User: The target is an N-acetyltransferase from the Terrabacteria group.

Target sequence: MIPSWLQKFADNNGFEAAIIKDGNIFGMIGLHYIDWWNKTTEIGYWLSEEQQGNGIMTRTVNSLIQHCFNELDLNRIIIRAASENTQSCAIPARLGFIEEGILREAQFLHGKYHDLVHYSKLRGDQK

Starting binder: MVYESEDGEIPVYLIELEEDEEENYTYFAYVENVEALEELVDVLEDIVERVGSDNIFFIVILKGASGEETLEFGERVAELLKERVYER

The predicted pose of the binder on its target:
């Protein structure tokens, strides 16, 4: 079986990764934390390019989701995105996440509070 | 598929996450420190040349680094890779 060395460095409170394609930075993706007790993680991402329309980030996030469920044996994956960031919110929607609610003024950024939409997906949702 | 690219100190590990009928390839590169930059780029260059796909994604993780440090490292990797493989 393939060694799960991604789990080795993820055991150190998650990770941050740069996505590179064709010699260009495409964006960042990572696990903000791993709760091994409750088998839960949160995926964060952003694109350095203007448009993600052809599904590249969606495919990358989905690959990480599958790894989380299949290799890390996690049960629950969270994505949170600012309500006004329609590009970021579109990814969990396309991947079948359930919107669980809105976290009012949950993120302070650039001198301003933003609402975050809270999405989740369970291992059992894959079936 | 799993690629492992190093022995000795083992500064770089590569894992192919996805086999795809459309020749899409995603590799995770776990890097222990910034001093492995040249070794990493050598390995990535070899992968690009041998695989020959237009759809190769490298996901680079720098051990213990902040997101900003990882982005800076990733930019250096991308720059060198572009110079060696995609330009000239």
């Amino acid at each position: 079986m393939i060694p799960s060395w991604l789990q080795k460095f993820a055991d150190n409170n998650g990770f941050e990764a740069a996505i590179i394609k064709d010699g260009n930075i495409f964006g960042m993706i990572g696990l903000h934390y791993i709760d091994w007790w409750n088998k839960t993680t949160e995926i964060g991402y952003w694109l350095s390019e203007e448009q993600q329309g052809n599904g590249i980030m969606t495919r990358t996030v989905n690959s990480l989701i599958q790894h989380c469920f299949n290799e890390l044996d996690l049960n629950r994956i969270i994505i949170r995105a600012a309500s006004e960031n329609t590009q970021s919110c579109a990814i969990p929607a396309r991947l079948g996440f359930i919107e669980e609610g809105i976290l009012r003024e949950a993120q302070f950024l650039h001198g301003k509070y933003h609402d975050l939409v809270h999405y989740s997906k369970l291992r059992g949702d894959q079936k | 598929m799993v690629y492992e690219s190093e022995d000795g100190e083992i500064p770089v590990y590569l894992i192919e996450l996805e086999e795809d009928e459309e020749e899409n390839y995603t590799y995770f590169a776990y890097v222990e420190n910034v001093e492995a930059l040249e070794e990493l780029v050598d390995v990535l260059e070899d992968i690009v040349e041998r695989v020959g796909s237009d759809n190769i994604f490298f996901i680079v993780i720098l051990k213990g680094a902040s997101g900003e440090e990882t982005l800076e490292f990733g930019e250096r990797v991308a720059e060198l890779l572009k110079e060696r493989v995609y330009e000239r």

All structures and binding effects here are computed, with none measured.

If I59V, L62E and E75R were the only differences from this parent, would predicted binding remain the same?

Model: Yes, about the same, so the parent stays. V59 trades contact with target T60 for I20 and a backbone hydrogen bond to A18. Binder position 62 loses only a faint touch on target E16, and R75 lies against target I25 as the glutamate does, probably using its carbon stem.

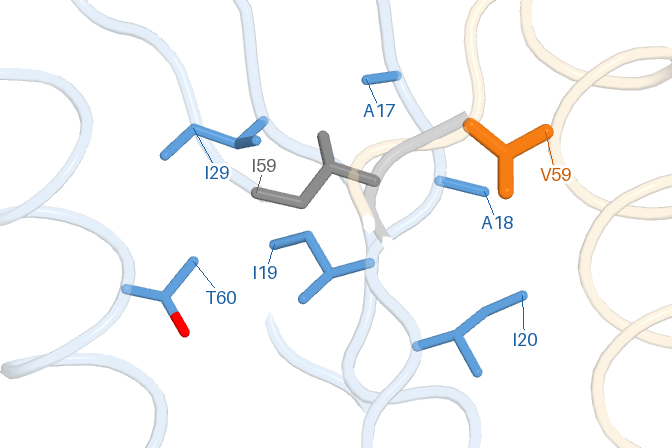
I59V near target A18, I20 and T60, with the old side chain gray, the new one orange and the target's residues blue. Only one of the repeated predictions is pictured each time, with dashes for its possible hydrogen bonds; the text counts only contacts that most of the models share.

User: Rate E18Y, G74M and K82T: helps, hurts, or neutral?

Model: Hurts, in the prediction. Binder Y18 only grazes target R59, and T82 hydrogen-bonds to the backbone of target G23, giving up the lysine's bond to N24. M74 reaches target A18, but its helix loses contacts with target A17, I20 and M28, suggesting that bulk here props the helix away.

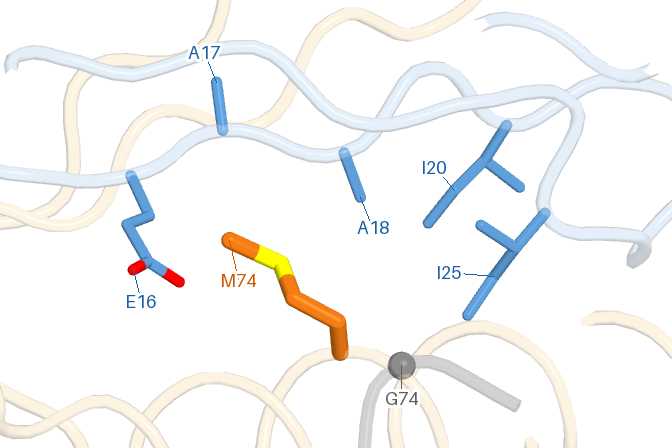
G74M beside target A18, I20 and I25.

User: Does E4S help or hurt?

Model: Neither, as modelled. Position 4, on the binder's first strand, makes no lasting contact with the target as either glutamate or serine.

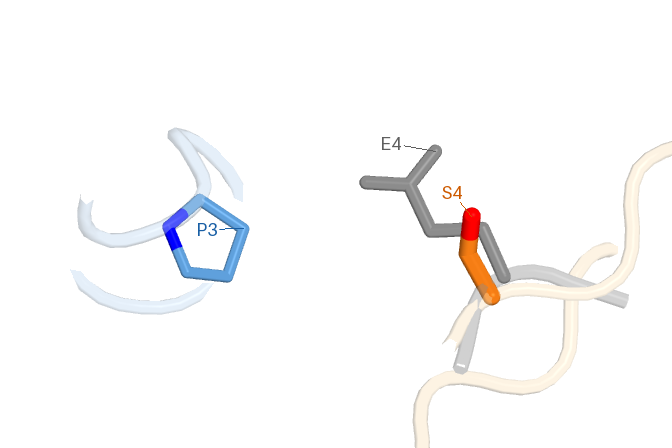
E4S near target P3.

User: With L14Q alone, is binding expected to stay the same?

Model: Yes, roughly. Neither side chain engages the target from this spot on strand 2. Elsewhere, binder D20 gains a salt bridge to target R59 and binder I15 leaves target W5, with little net effect.

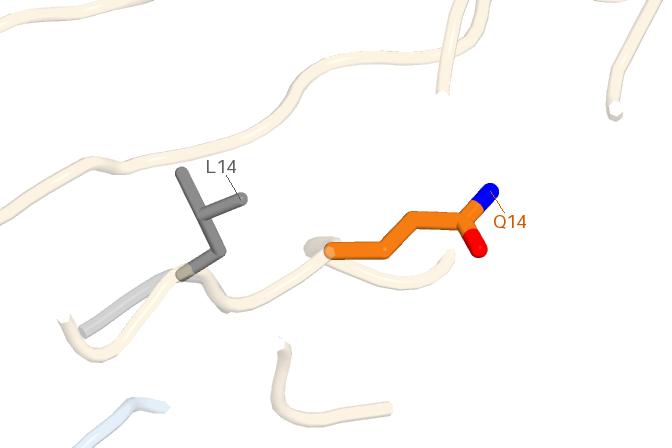
L14Q, with the old binder laid onto the new pose and no target residue close enough to draw.

User: How do you rate F28M, E75M and A78F?

Model: They hurt predicted binding badly. The candidate has no reliable placement on the target, so its contacts cannot be read. In the parent, the small A78 of helix 2 nestles against target I20, G23 and N24. A phenyl ring may not fit there, though the other edits could also be responsible.

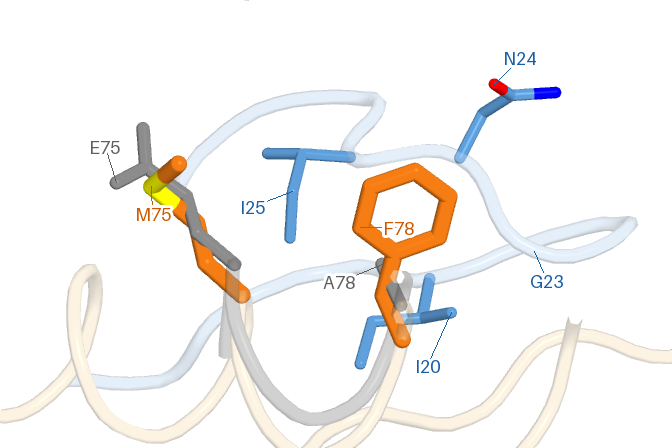
A78F and E75M with target I20, G23, N24 and I25.

User: Does E32R help or hurt?

Model: It helps, by the prediction, and this candidate becomes the parent. The loop glutamate has no stable contact, while the arginine brushes target F9. Nearby, binder Y30 gains contact with target L6 and a hydrogen bond to H67, and binder I15 reaches target E71. The arginine's own touch is light, so the benefit may come from how the neighbouring strands settle.

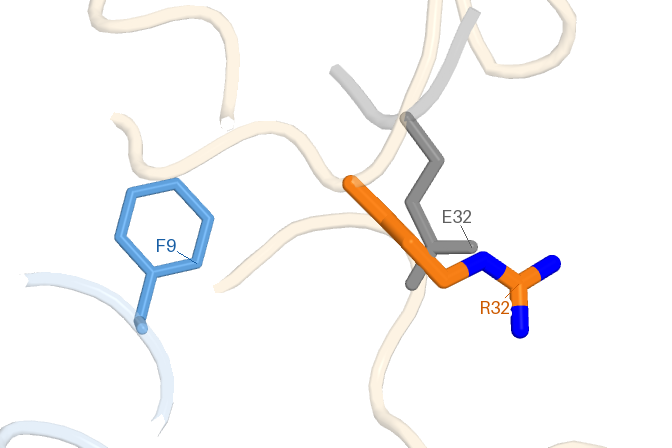
E32R beside target F9.

User: If I61V, L62M and G74N are the only changes, does predicted binding hold steady?

Model: No, it decreases. The shorter V61 on strand 4 keeps target F15 and gains F9 but loses A17, while M62 stays clear of the target. N74 presses against target A18 and I20, and binder L71 loses target M28. That loss also accompanies G74M, hinting that glycine lets the helix lie close.

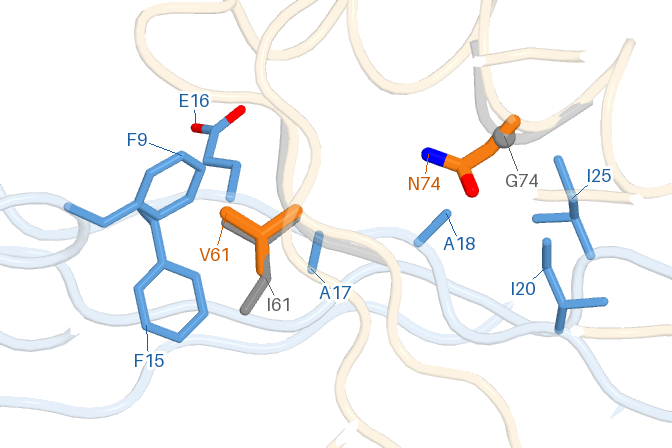
I61V and G74N with target F9, F15, A17, A18 and I20.

User: Rate P11A, I15V and G64N: helps, hurts, or neutral?

Model: Helps, as computed, and all are carried forward. On strand 2, A11 meets target W5, which the proline does not. V15 moves from target W5 and E71 to S63 and H67, while binder Y13 shifts from target W5 to H67 and E71. Loop position 64 remains out of contact. The strand appears to reseat along the target's helix, but no single edit can claim the gain.

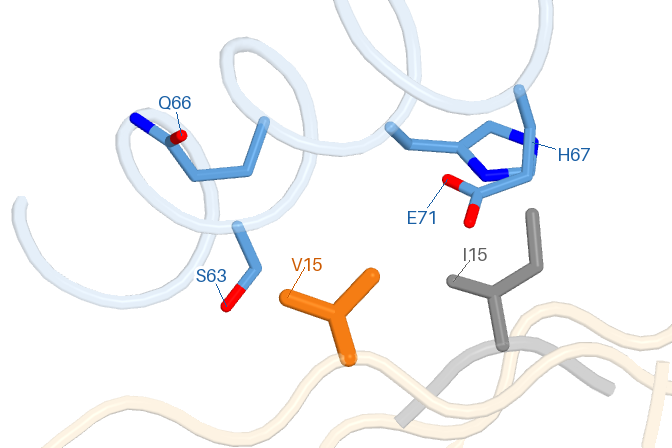
I15V near target S63, H67 and E71, with the old binder laid onto the new pose.

User: Do G8H, N55E and L81R help or hurt?

Model: They hurt in the model, even though binder E55 turns a faint contact with target R59 into a salt bridge. H8 loses the glycine's backbone hydrogen bond to target W5, and R81 merely skims target I20, D22 and G23. Binder F57 also leaves target T60. An exposed charge pair may be too weak to offset such losses.

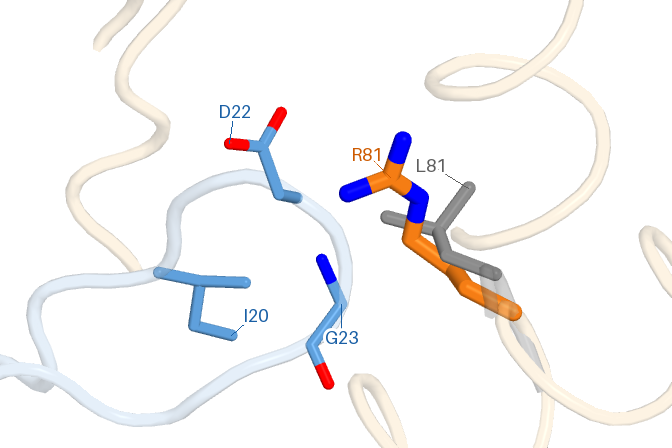
L81R near target I20, D22 and G23.

User: Would L62H, K63G and L71F leave predicted binding unchanged?

Model: No, it would fall sharply. Binder H62 gains target F9 and a hydrogen bond to the K8 backbone, and F71 adds target G27 and W46 to I25 and M28. But G63 gives up the lysine's packing and hydrogen bond with target F9. The whole binder shifts and its F28 loses target S63, so the new contacts may come at the expense of the overall fit.

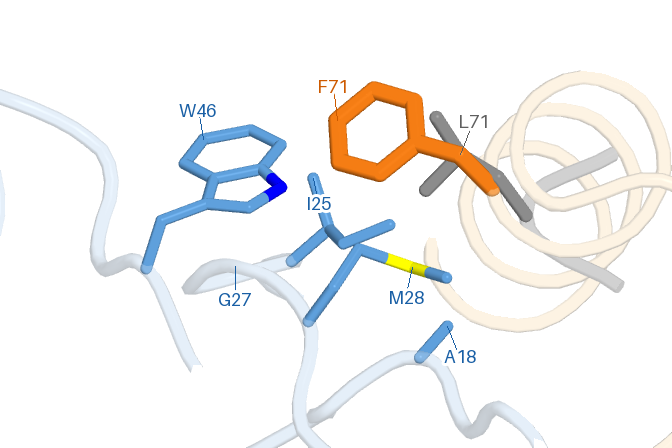
L71F among target I25, G27, M28 and W46.

User: What is your rating for E19L, F58I and E79Q?

Model: Neutral in the prediction, so the parent stays. Binder L19 replaces a salt bridge to target R59 with packing against it, and Q79 grazes target G23 as before. I58 keeps the strand pairing with target I20. That hydrogen bond joins backbone to backbone, which probably explains why the ring is dispensable.

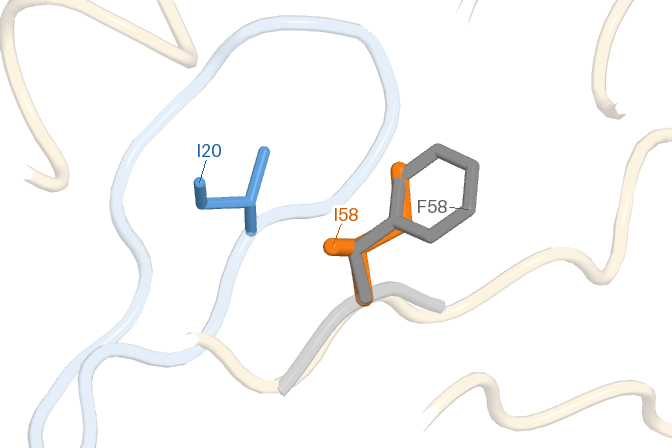
F58I beside target I20.

User: Do Y30T, D54K and Y86H help or hurt?

Model: They hurt computed binding. On strand 3, Y30 spans target W5, L6, F9 and H67, hydrogen-bonding to the histidine, whereas threonine reaches only W5 and F9. Binder K54 loses the backbone hydrogen bond to target K21 and brings a like charge near it. H86 drops the tyrosine's contact with target D22 and G23. Any of these could contribute.

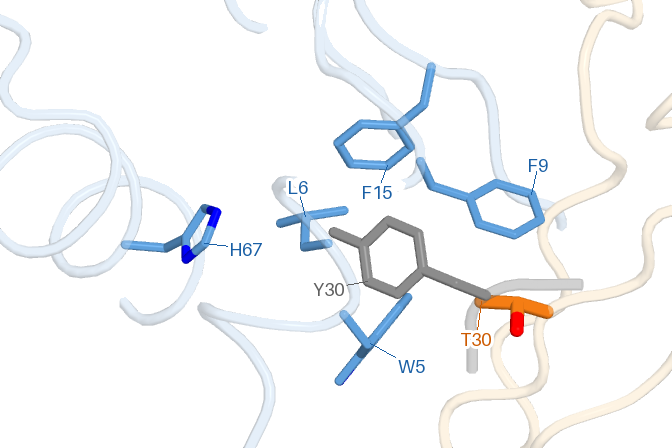
Y30T with target W5, L6, F9 and H67.

User: If F28S, Y30T and E75L were the only differences, would modelled binding remain the same?

Model: No, it would decrease. The parent's F28 rests against target S63, L64 and H67, next to binder Y30. With both rings replaced by small polar side chains, neither position holds the target, and binder Y13 loses target H67 and E71. L75 keeps target I25, so the missing aromatic surface is the likelier cause.

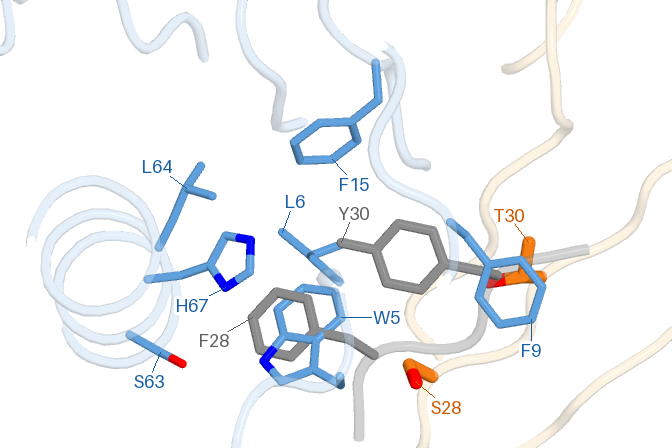
Y30T and F28S facing target W5, F9, S63, L64 and H67.

User: Rate V15L, F57H and L62Q.

Model: They hurt, by a wide predicted margin. Binder L15 moves from target S63 and H67 to W5, and Y13 also swaps target H67 and E71 for W5, much like the earlier arrangement with isoleucine at 15. H57 keeps target K21 and hydrogen-bonds to T60 but loses I56, a nonpolar partner better suited to phenylalanine. Q62 loses only faint contacts.

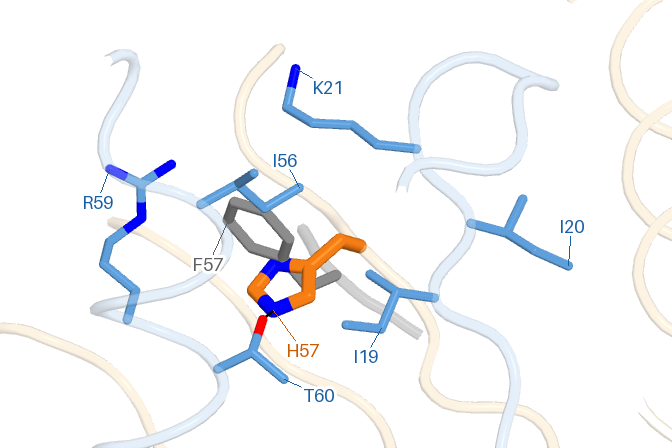
F57H among target K21, I56 and T60.

User: Do Y13F, I59L and K82R help or hurt?

Model: They help in the prediction, making this the new parent. Binder F13 keeps target H67 and E71 and exchanges L6 for W5. L59 adds target A17 to I19 and I29, and R82 hydrogen-bonds to the backbone of target G23 instead of to N24. Binder E4 now touches target F9 and forms a salt bridge with K8. Better nonpolar fit is a plausible reason, though the edits' shares are unknown.

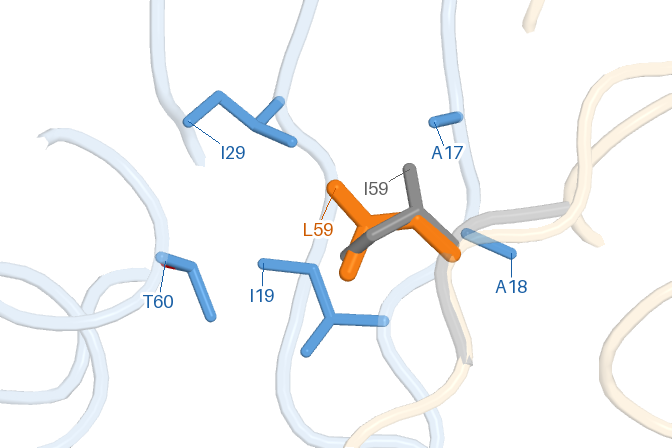
I59L against target A17, I19 and I29.

User: With V15S, R32E and N64G, is binding expected to stay the same?

Model: No, it is expected to drop steeply. Binder S15 hydrogen-bonds to the backbone of target S63 but loses the valine's packing with S63, Q66 and H67. In this parent, R32 lies along target K8 and F9 and bonds to the K8 backbone, while glutamate hardly reaches K8. G64 loses a backbone hydrogen bond to target D11, and binder E4 lets go of target K8 and F9.

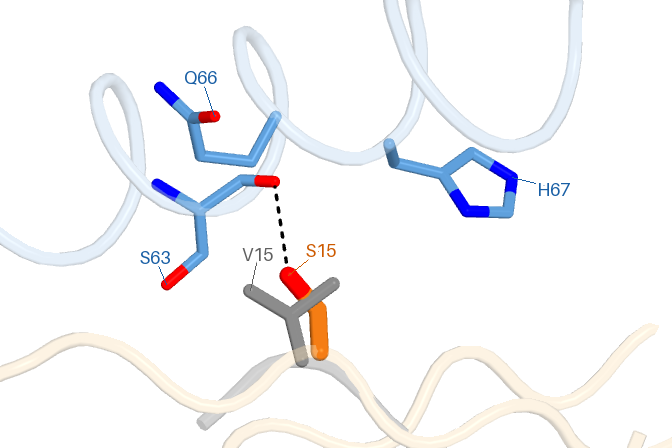
V15S beside target S63, Q66 and H67.

User: How do R32E, T70Y and L81V rate?

Model: They hurt heavily, as computed. Binder E32 again forfeits the arginine's hold on target K8 and F9, and binder E4 again loses both. Y70 lies against target F15 and E16, leaving the threonine's place on A17 and M28. V81 loses only light contacts. The shared reversal at 32 is a likely contributor, since E32R alone improves the prediction.

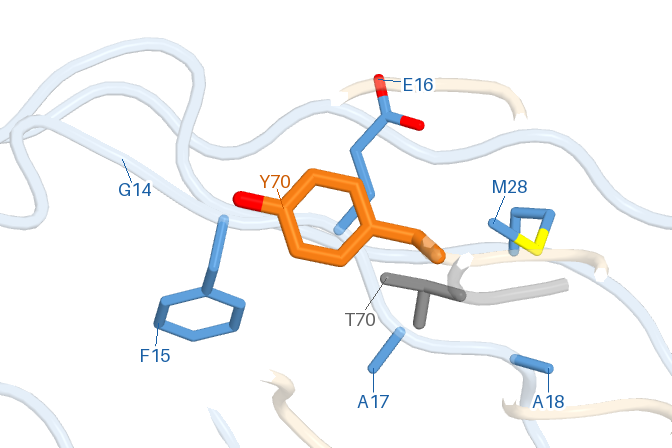
T70Y near target F15, E16, A17 and M28.

User: Do F13G, A78L and Y86F help or hurt?

Model: They hurt greatly in the model. Glycine at binder position 13 removes the ring's contacts with target W5, H67 and E71, and may also loosen the strand. F86 loses target D22 and G23, suggesting that the tyrosine's hydroxyl matters. L78 retains the alanine's partners, target I20, G23, N24 and I25, so the contacts reveal no cost there.

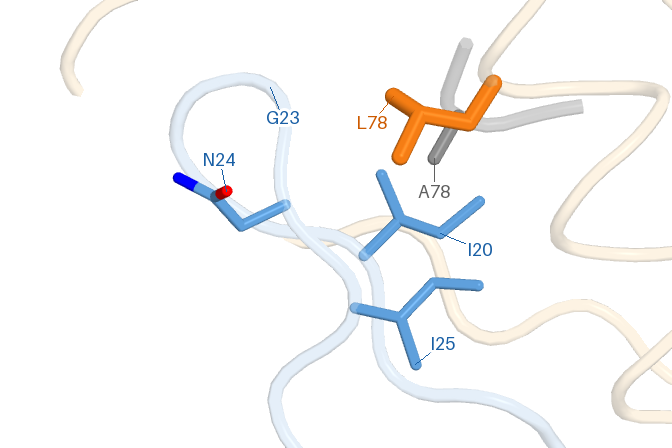
A78L against target I20, G23, N24 and I25.

User: Would F13K, N55G and K63R leave predicted binding the same?

Model: No, it would decrease. Binder K13 keeps target W5 and forms a salt bridge with E71 but loses H67, perhaps for want of a flat ring. R63 keeps target K8 and F9 while losing the lysine's contacts with Q7 and A10. G55 trades a light touch on target R59 for one on K21.

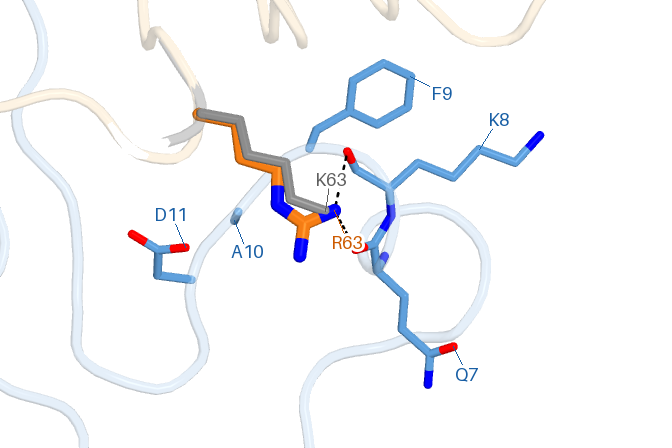
K63R beside target Q7, K8, F9 and A10.

User: Which design is best overall, and what does this target want from a binder?

Model: The best carries E32R, P11A, I15V, G64N, Y13F, I59L and K82R. It is predicted to bind far better than the start, with a confidently modelled interface.

Final binder: MVYESEDGEIAVFLVELEEDEEENYTYFAYVRNVEALEELVDVLEDIVERVGSDNIFFLVILKNASGEETLEFGERVAELLRERVYER

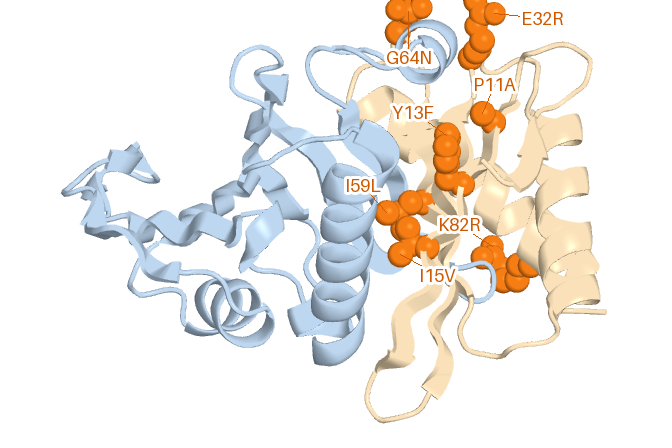
The whole final complex, with the target pale blue, the binder pale orange and side chains that differ from the start as orange spheres.

The predictions favor a binder strand that pairs, through the backbones of positions 58 and 60, with target I20 and A18. Nonpolar F57, L59 and I61 flank that pairing, covering target I56, I19, I29, A17 and F15.

They also favor aromatic rings at binder positions 13, 28 and 30, with a compact valine at 15, against the target surface formed by W5, F9, S63, L64 and H67. Long, positive side chains at binder positions 32 and 63 reach the backbone around target K8, and arginine at 32 is the only gain shown by a lone edit. On helix 2, the favored residues are small at 70, 74 and 78, where the binder lies close to target A17, I20 and M28, with tyrosine at 86 beside target D22 and G23.

Binder positions 14, 19, 58 and 75 appear more tolerant. The predictions argue against glutamate at 32 and, less certainly because those edits come in groups, against crowding the helix, shrinking the aromatic side chains, or giving up snug packing for an extra salt bridge or hydrogen bond.